Mutation series on a minibinder against a Halomicrobium DUF835 protein

The target was a DUF835 domain-containing protein from Halomicrobium.

Target sequence: MQRSLSLLPRGVTDNVVFVSSTPPATVERRLRERGLAVERVGLVPVTGSEPEYDGPLWTSEPIVPDDLTGLSMRFTSALGALDAGHGWVLFDALDVLAMYAHQDRVCRFFDHVTTAARDRTLRGVYTITGDALDDQLADSFAHSADRVVDAR

Starting binder sequence: SIETLKIFLIGIFTAEEIVEITTNLVRQLVGDPSYEDRIAAFEEELRGKVRELMKLGGRDYRVVLQLDKDEKVLRVRVTDSNGNSIELELPLNN

Folding the sequences together gives this model.
């Protein structure tokens, strides 16, 4: 499910970094259906394996869900390709990270990557289901965010 | 129990962006294309109320969407850092 992509304002057509556990070919198809310029979108796959992909969507090397240092490095590198002040982050992998990594590491990771995006004047949509989120993790994420949307 | 979704927004958003993101989430939670005319009308009302709220100078807006399947209503509440809020309901009648 591409929850962050479906939330993206319709006027956004490029300058996107997408972090997802969805396979790259599926991401490419959904980006096209949404009307994004695939060649102007970067994907950071959180899949745990290296799916074969030879399409036009720029992809970083995949990362396993508990390698938060590697993910942070790939994410930050992908942000460098965005036009500062114009880019968007779509981050749907928080559920997977919370499932496989220790909570303290996930909190520090979230604070670090959102700070990096904010420092580049990027806008971002970061999603997590309530099943993956206890009160302590929710409070930590809310502290790092500028706005919280809570659907129940 | 109810499935929940939390969305964390980072960065500076316009009123129109907040309204559009919220409306897109409403569309996802409703999950029924036959509601699109009602969702569009809801969006217009939400736009007006969010613009009024943002004129009060608050920050750090919190948006809560609550789908009540038993009462067949989707409730949206937007609250600013000063405690000002707006509320809307979208009826989901059968």
């Amino acid at each position: 499910m591409q929850r962050s992509l479906s939330l993206l304002p319709r006027g956004v057509t490029d300058n996107v970094v997408f972090v997802s556990s969805t396979p790259p070919a599926t991401v490419e198809r959904r980006l096209r259906e949404r009307g994004l310029a695939v060649e102007r979108v970067g994907l950071v796959p959180v899949t745990g394996s290296e799916p074969e992909y030879d399409g036009p969507l720029w992809t970083s090397e995949p990362i396993v869900p508990d390698d938060l240092t590697g993910l942070s490095m790939r994410f930050t590198s992908a942000l460098g390709a965005l036009d500062a002040g114009h880019g968007w982050v779509l981050f749907d992998a928080l559920d997977v990270l919370a499932m496989y990594a220790h909570q303290d590491r996930v909190c520090r990771f979230f604070d670090h990557v959102t700070t990096a995006a904010r420092d580049r004047t990027l806008r971002g949509v970061y999603t997590i289901t309530g099943d993956a989120l206890d009160d302590q993790l929710a409070d930590s994420f809310a502290h790092s965010a500028d706005r919280v949307v809570d659907a129940r | 129990s109810i499935e929940t979704l939390k969305i964390f927004l980072i960065g500076i958003f316009t009123a129109e962006e907040i309204v559009e993101i919220t409306t897109n989430l409403v569309r996802q939670l409703v999950g029924d294309p036959s509601y699109e005319d009602r969702i569009a009308a809801f969006e217009e009302e939400l736009r007006g109320k969010v613009r009024e709220l943002m004129k009060l100078g608050g920050r750090d807006y919190r948006v809560v969407l609550q789908l009540d399947k038993d009462e067949k209503v989707l409730r949206v509440r937007v609250t600013d850092s000063n405690g000002n809020s707006i509320e809307l309901e979208l009826p989901l009648n059968n």

None of these binders was made or assayed; all structures and binding effects were predicted.

Following E20V, predicted binding to the target was essentially unaltered. In the binder's first helix, E20 had rested against target P9 and hydrogen-bonded to the backbone of target R10. Valine kept the proline contact without the hydrogen bond, suggesting that the bond contributed little. The starting design remained the baseline.

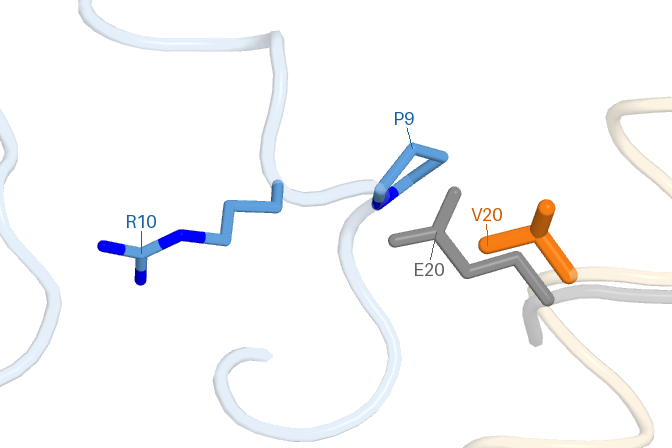
E20V beside target P9 and R10, with the old side chain in gray, the new one in orange and target residues in blue. The close-ups each come from a single predicted structure, whose polar contacts are dashed; only those that persist from model to model count as bonds in the text.

F13V was likely an improvement. In the loop after the binder's first strand, phenylalanine had touched target W88 and R123, whereas valine reached only R123. Elsewhere, binder I18 met target R147 and binder N24 gained hydrogen bonds to the target backbone at S6 and L8, while binder L5 and L29 lost some packing. The benefit may have come from this resettling. F13V entered the baseline.

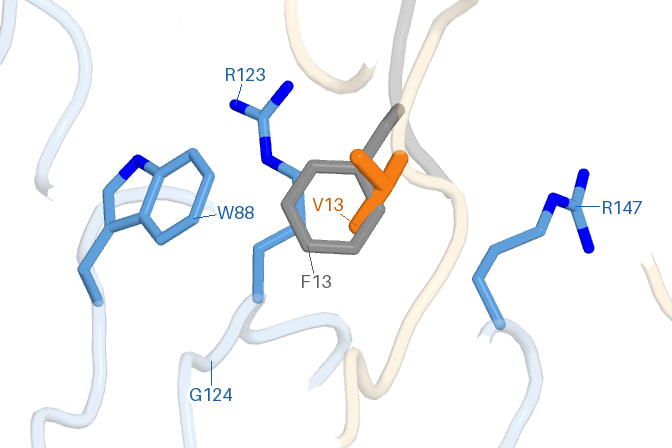
F13V with target W88, R123, G124 and R147.

The I10H variant's engagement with the target likely faded sharply. On the binder's first strand, I10 had lain against target T114, R118, Y126 and A145. Histidine kept the backbone pairing with target G124 and added hydrogen bonds to target L122 and Y126, but lost A145. A polar ring probably suited this site poorly, despite its extra contacts. I10 was retained.

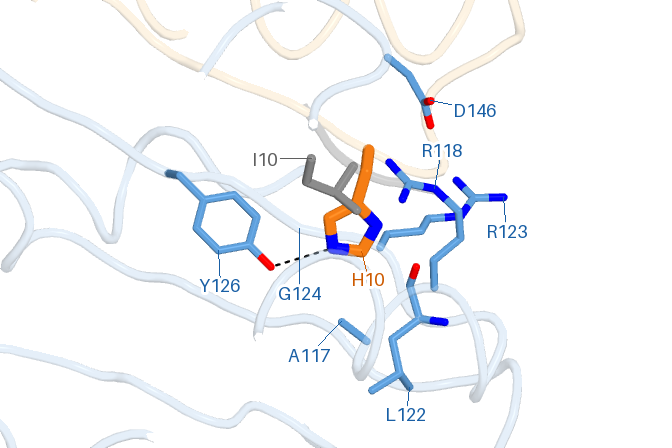
I10H among target A117, R118, L122, G124 and Y126.

If G11W were made, binding would probably be severely compromised. The backbone of binder loop residue G11 had hydrogen-bonded to target D146. The tryptophan variant could not be placed reliably, so its contacts offered no explanation. The loop may need glycine's small size or backbone freedom, and the baseline kept it.

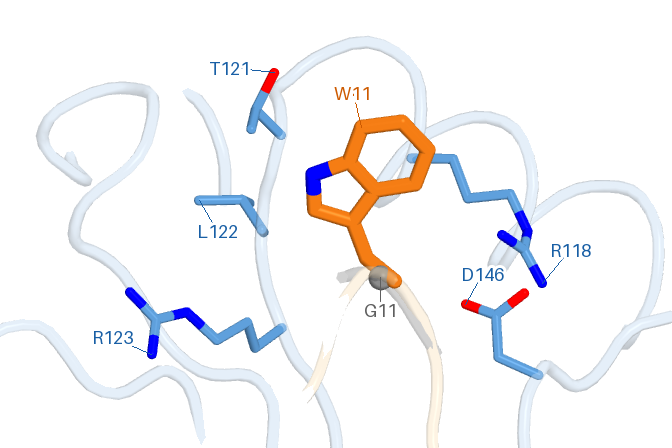
G11W near target R118, T121, L122, R123 and D146.

Following I12P, computed binding was enhanced. Isoleucine in this binder loop had only grazed target R123, but proline settled against both T121 and R123, and binder V13 now reached target W88. Binder K6 and I7 lost contact with target A138 and T127, respectively. Proline's restricted backbone may have held the loop in a shape that fitted the target. The baseline now carried I12P and F13V.

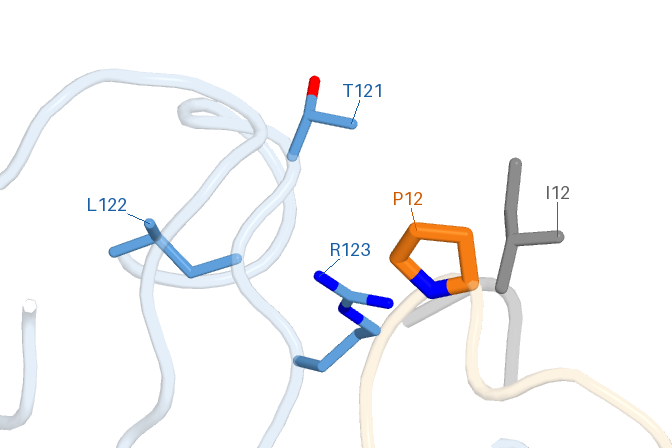
I12P beside target T121, L122 and R123.

R62L was likely a wash. On the binder's second strand, arginine had skimmed target V148, and leucine made fuller contact with it. The added hydrophobic packing apparently counted for little, and the mutation was dropped.

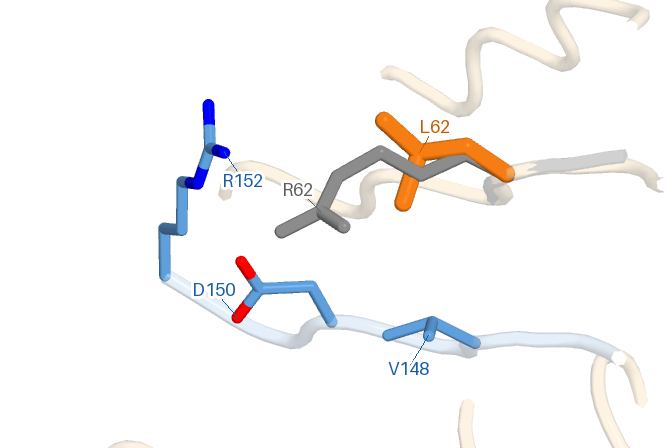
R62L with target V148, D150 and R152.

The V13A variant's engagement with the target likely fell steeply. Binder V13 had contacted target W88 and R123; alanine left both and touched target R147, to which binder G11 also formed a backbone hydrogen bond. Binder E17 lost target P9. In this background, a methyl group was perhaps too small to keep the loop seated. V13 stayed.

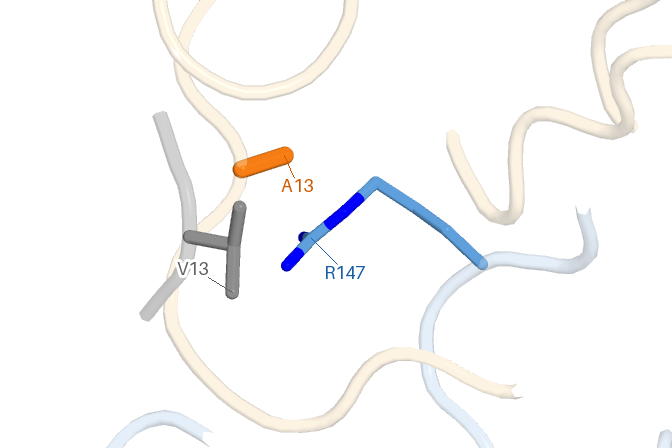
V13A near target R147, with the old binder superimposed on the new pose.

If L9E were made, binding would probably be much weaker. On the binder's first strand, L9 had lain against target V125 and R147. Glutamate preserved the backbone bonds to target D146 and R147 and formed a salt bridge with R147, but gave up V125. Binder P12 also lost target T121, and binder V13 lost target W88 and R123. The charge pair seemingly could not repay the lost nonpolar packing, and L9 was kept.

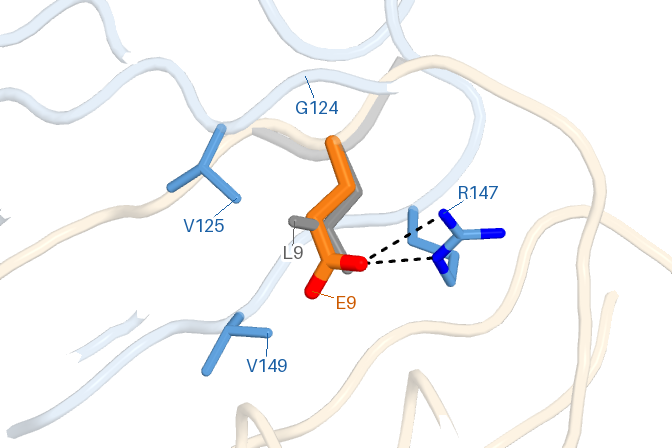
L9E among target G124, V125, R147 and V149.

Following F8I and P12L together, predicted binding was greatly reduced. On the binder's first strand, isoleucine retained the ring's contacts with target F110, F141 and A145 but missed A142 and V148. In the loop, leucine exchanged proline's packing against target T121 and R123 for a backbone hydrogen bond to R123. Either loss could have been responsible, and neither mutation was carried forward.

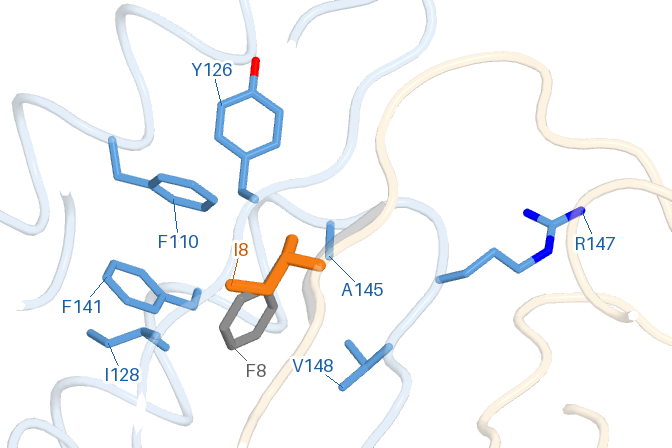
F8I among target F110, Y126, F141, A145 and V148.

The combination of K6A and V13A was likely neutral. On the binder's first strand, A6 kept the backbone pairing with target I128 but lost lysine's packing and its salt bridge to target D150. Binder A13 touched target R123 but not W88. The binder shifted, bringing its I7 and I21 against target V125. Since V13A alone had been very costly, K6A appeared to compensate, possibly by allowing this repositioning. The baseline was unchanged.

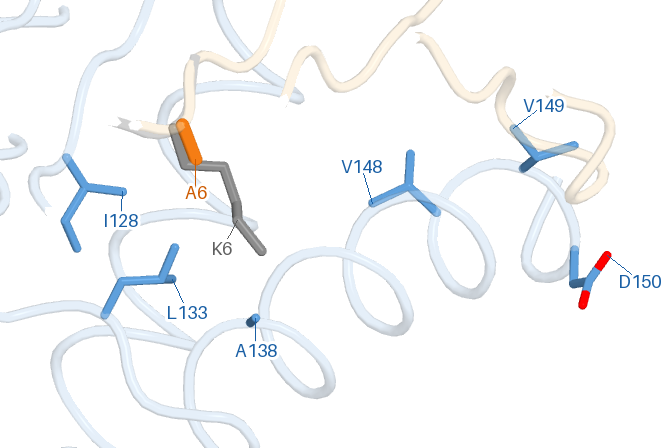
K6A with target I128, L133, V148 and D150.

With F8E and E20L, engagement with the target likely weakened drastically. Binder E8 lost phenylalanine's contacts with target A142, A145 and V148 and placed a charge among target F110, I128 and F141. Binder L20 only brushed target P9, and the binder moved as a whole. Burying a carboxylate among hydrophobic residues was the more plausible cause, given that E20V had been tolerated, though neither mutation was tried alone. Both were discarded.

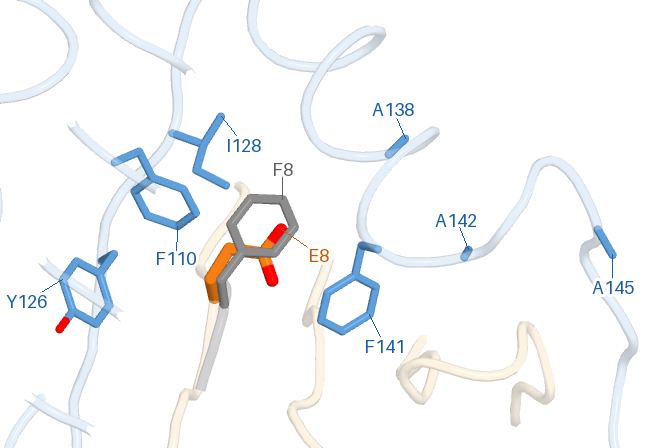
F8E among target F110, Y126, I128 and F141.

If V13F and L25A were made together, binding would probably be improved. The restored binder F13 spread across target W88, R123, G124 and V125. In the first helix, binder L25 had contacted target L7 and A151, while alanine scarcely reached L7. The binder repositioned: its L5 lost the backbone pairing with target A151, and its K6 gained salt bridges to target D131 and D134 and a hydrogen bond to the G130 backbone. Valine had earlier outperformed phenylalanine, so the preference at binder position 13 may have depended on its surroundings, although the separate effects were not resolved. Both mutations entered the baseline.

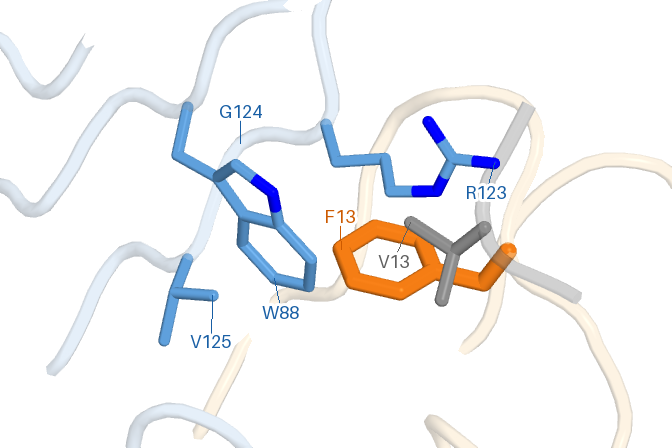
V13F with target W88, R123, G124 and V125.

Following N24A, modelled binding was about the same. In the binder's first helix, N24 had hydrogen-bonded to the target backbone at S6, L7 and L8, and alanine kept only the packing against L7. Those bonds may have been worth little more than the bonds to water they replaced. The baseline kept N24.

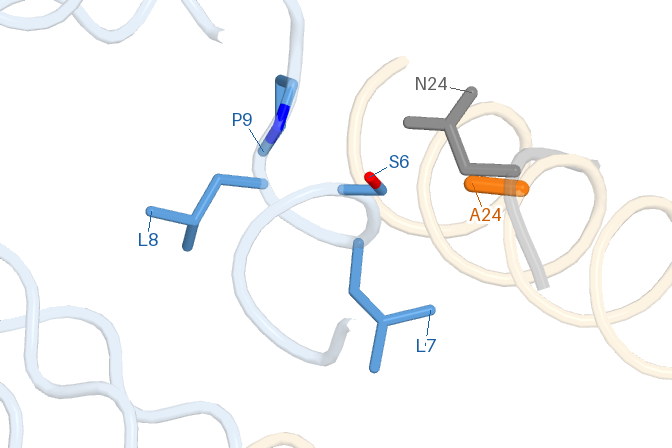
N24A alongside target S6, L7, L8 and P9.

G48A likely made no real difference. Neither residue at this position in the binder's second helix had lasting contact with the target. Binder K6 lost its hydrogen bond to target G130 at no evident cost. The mutation was not adopted.

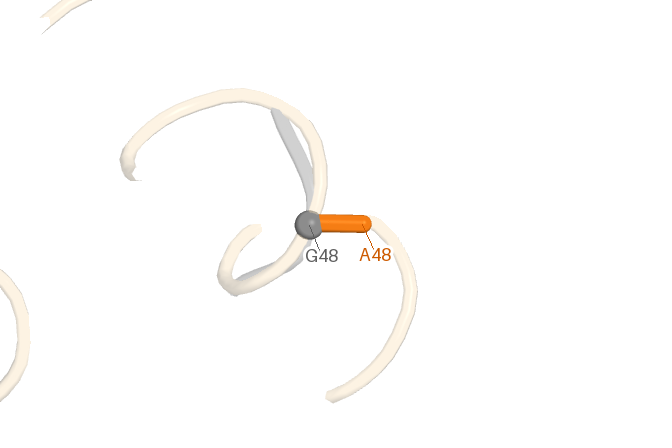
G48A, with no target residue near enough to be drawn.

The R62Q variant's engagement with the target likely remained steady. Binder R62 now lay against target F141, and glutamine did the same, suggesting that the positive charge was unnecessary there. R62 stayed in the baseline.

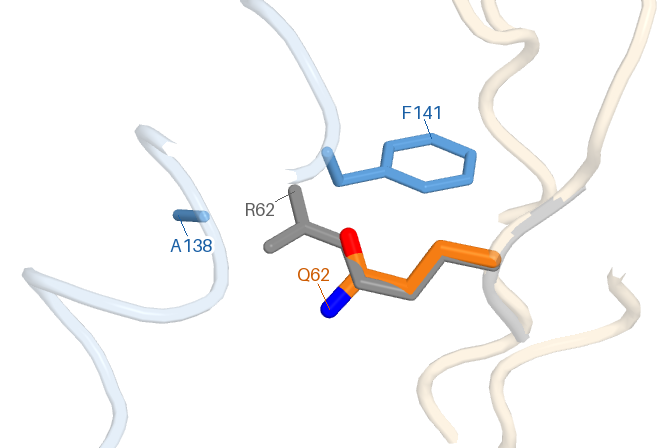
R62Q near target A138 and F141.

If F13L were made, binding would probably be compromised. Leucine in the binder loop still touched target W88 and R123 but fell short of G124 and V125. The binder moved again, and its K6 lost the links to target G130, D131 and D134. The larger ring probably helped to support the baseline's arrangement, and F13 was retained.

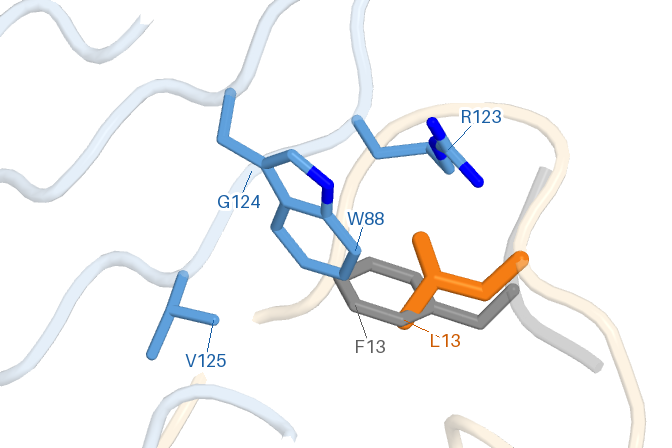
F13L with target W88, R123, G124 and V125.

Following S81F, expected binding was little changed. Serine in this binder loop had touched target F141, and phenylalanine reached A138 as well. However, binder D60 and R62 lost their own contacts with target F141, so the ring may simply have traded one set of contacts for another. It was not kept.

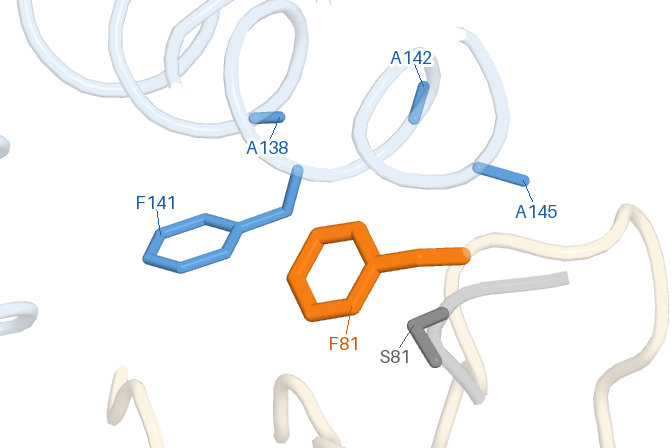
S81F beside target A138, F141, A142 and A145.

The best design overall was the baseline established by V13F and L25A. With F13 restored, it differed from the start only by I12P and L25A, and it was predicted to bind far better, with a confidently modelled interface.

Final binder sequence: SIETLKIFLIGPFTAEEIVEITTNAVRQLVGDPSYEDRIAAFEEELRGKVRELMKLGGRDYRVVLQLDKDEKVLRVRVTDSNGNSIELELPLNN

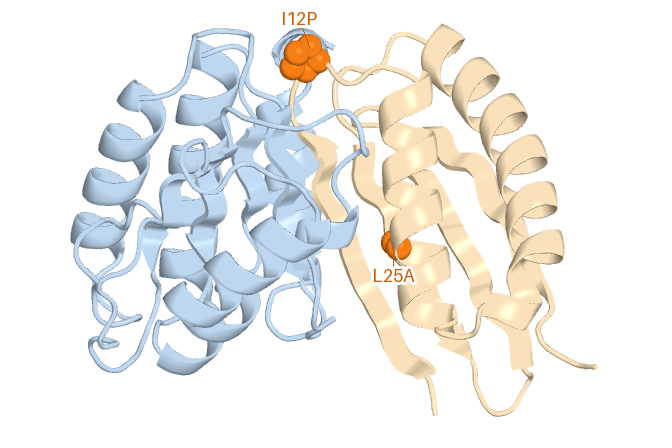
The final complex, with the target in pale blue, the binder in pale orange and the side chains changed by I12P and L25A as orange spheres.

The predictions favored a binder whose first strand paired with the target backbone at G124, Y126 and I128 and presented hydrophobic side chains: aromatic F8 against target F110, Y126, L137 and F141, L9 against target V125, and I10 against target F110, T114 and Y126. In the following binder loop, they favored glycine at 11 and proline at 12, the latter against target T121 and R123. Binder position 13 did best with a hydrophobic residue near target W88 and R123, valine in the starting background and phenylalanine alongside P12 and A25.

The models argued against polar or charged residues at binder positions 8 to 10, even when these added hydrogen bonds or a salt bridge, and against tryptophan at 11. Once P12 was present, shrinking position 13 on its own was also unfavorable. The single mutations tried at binder positions 20, 24, 48, 62 and 81 had little predicted effect, which left the strand and its adjoining loop as the parts most worth preserving.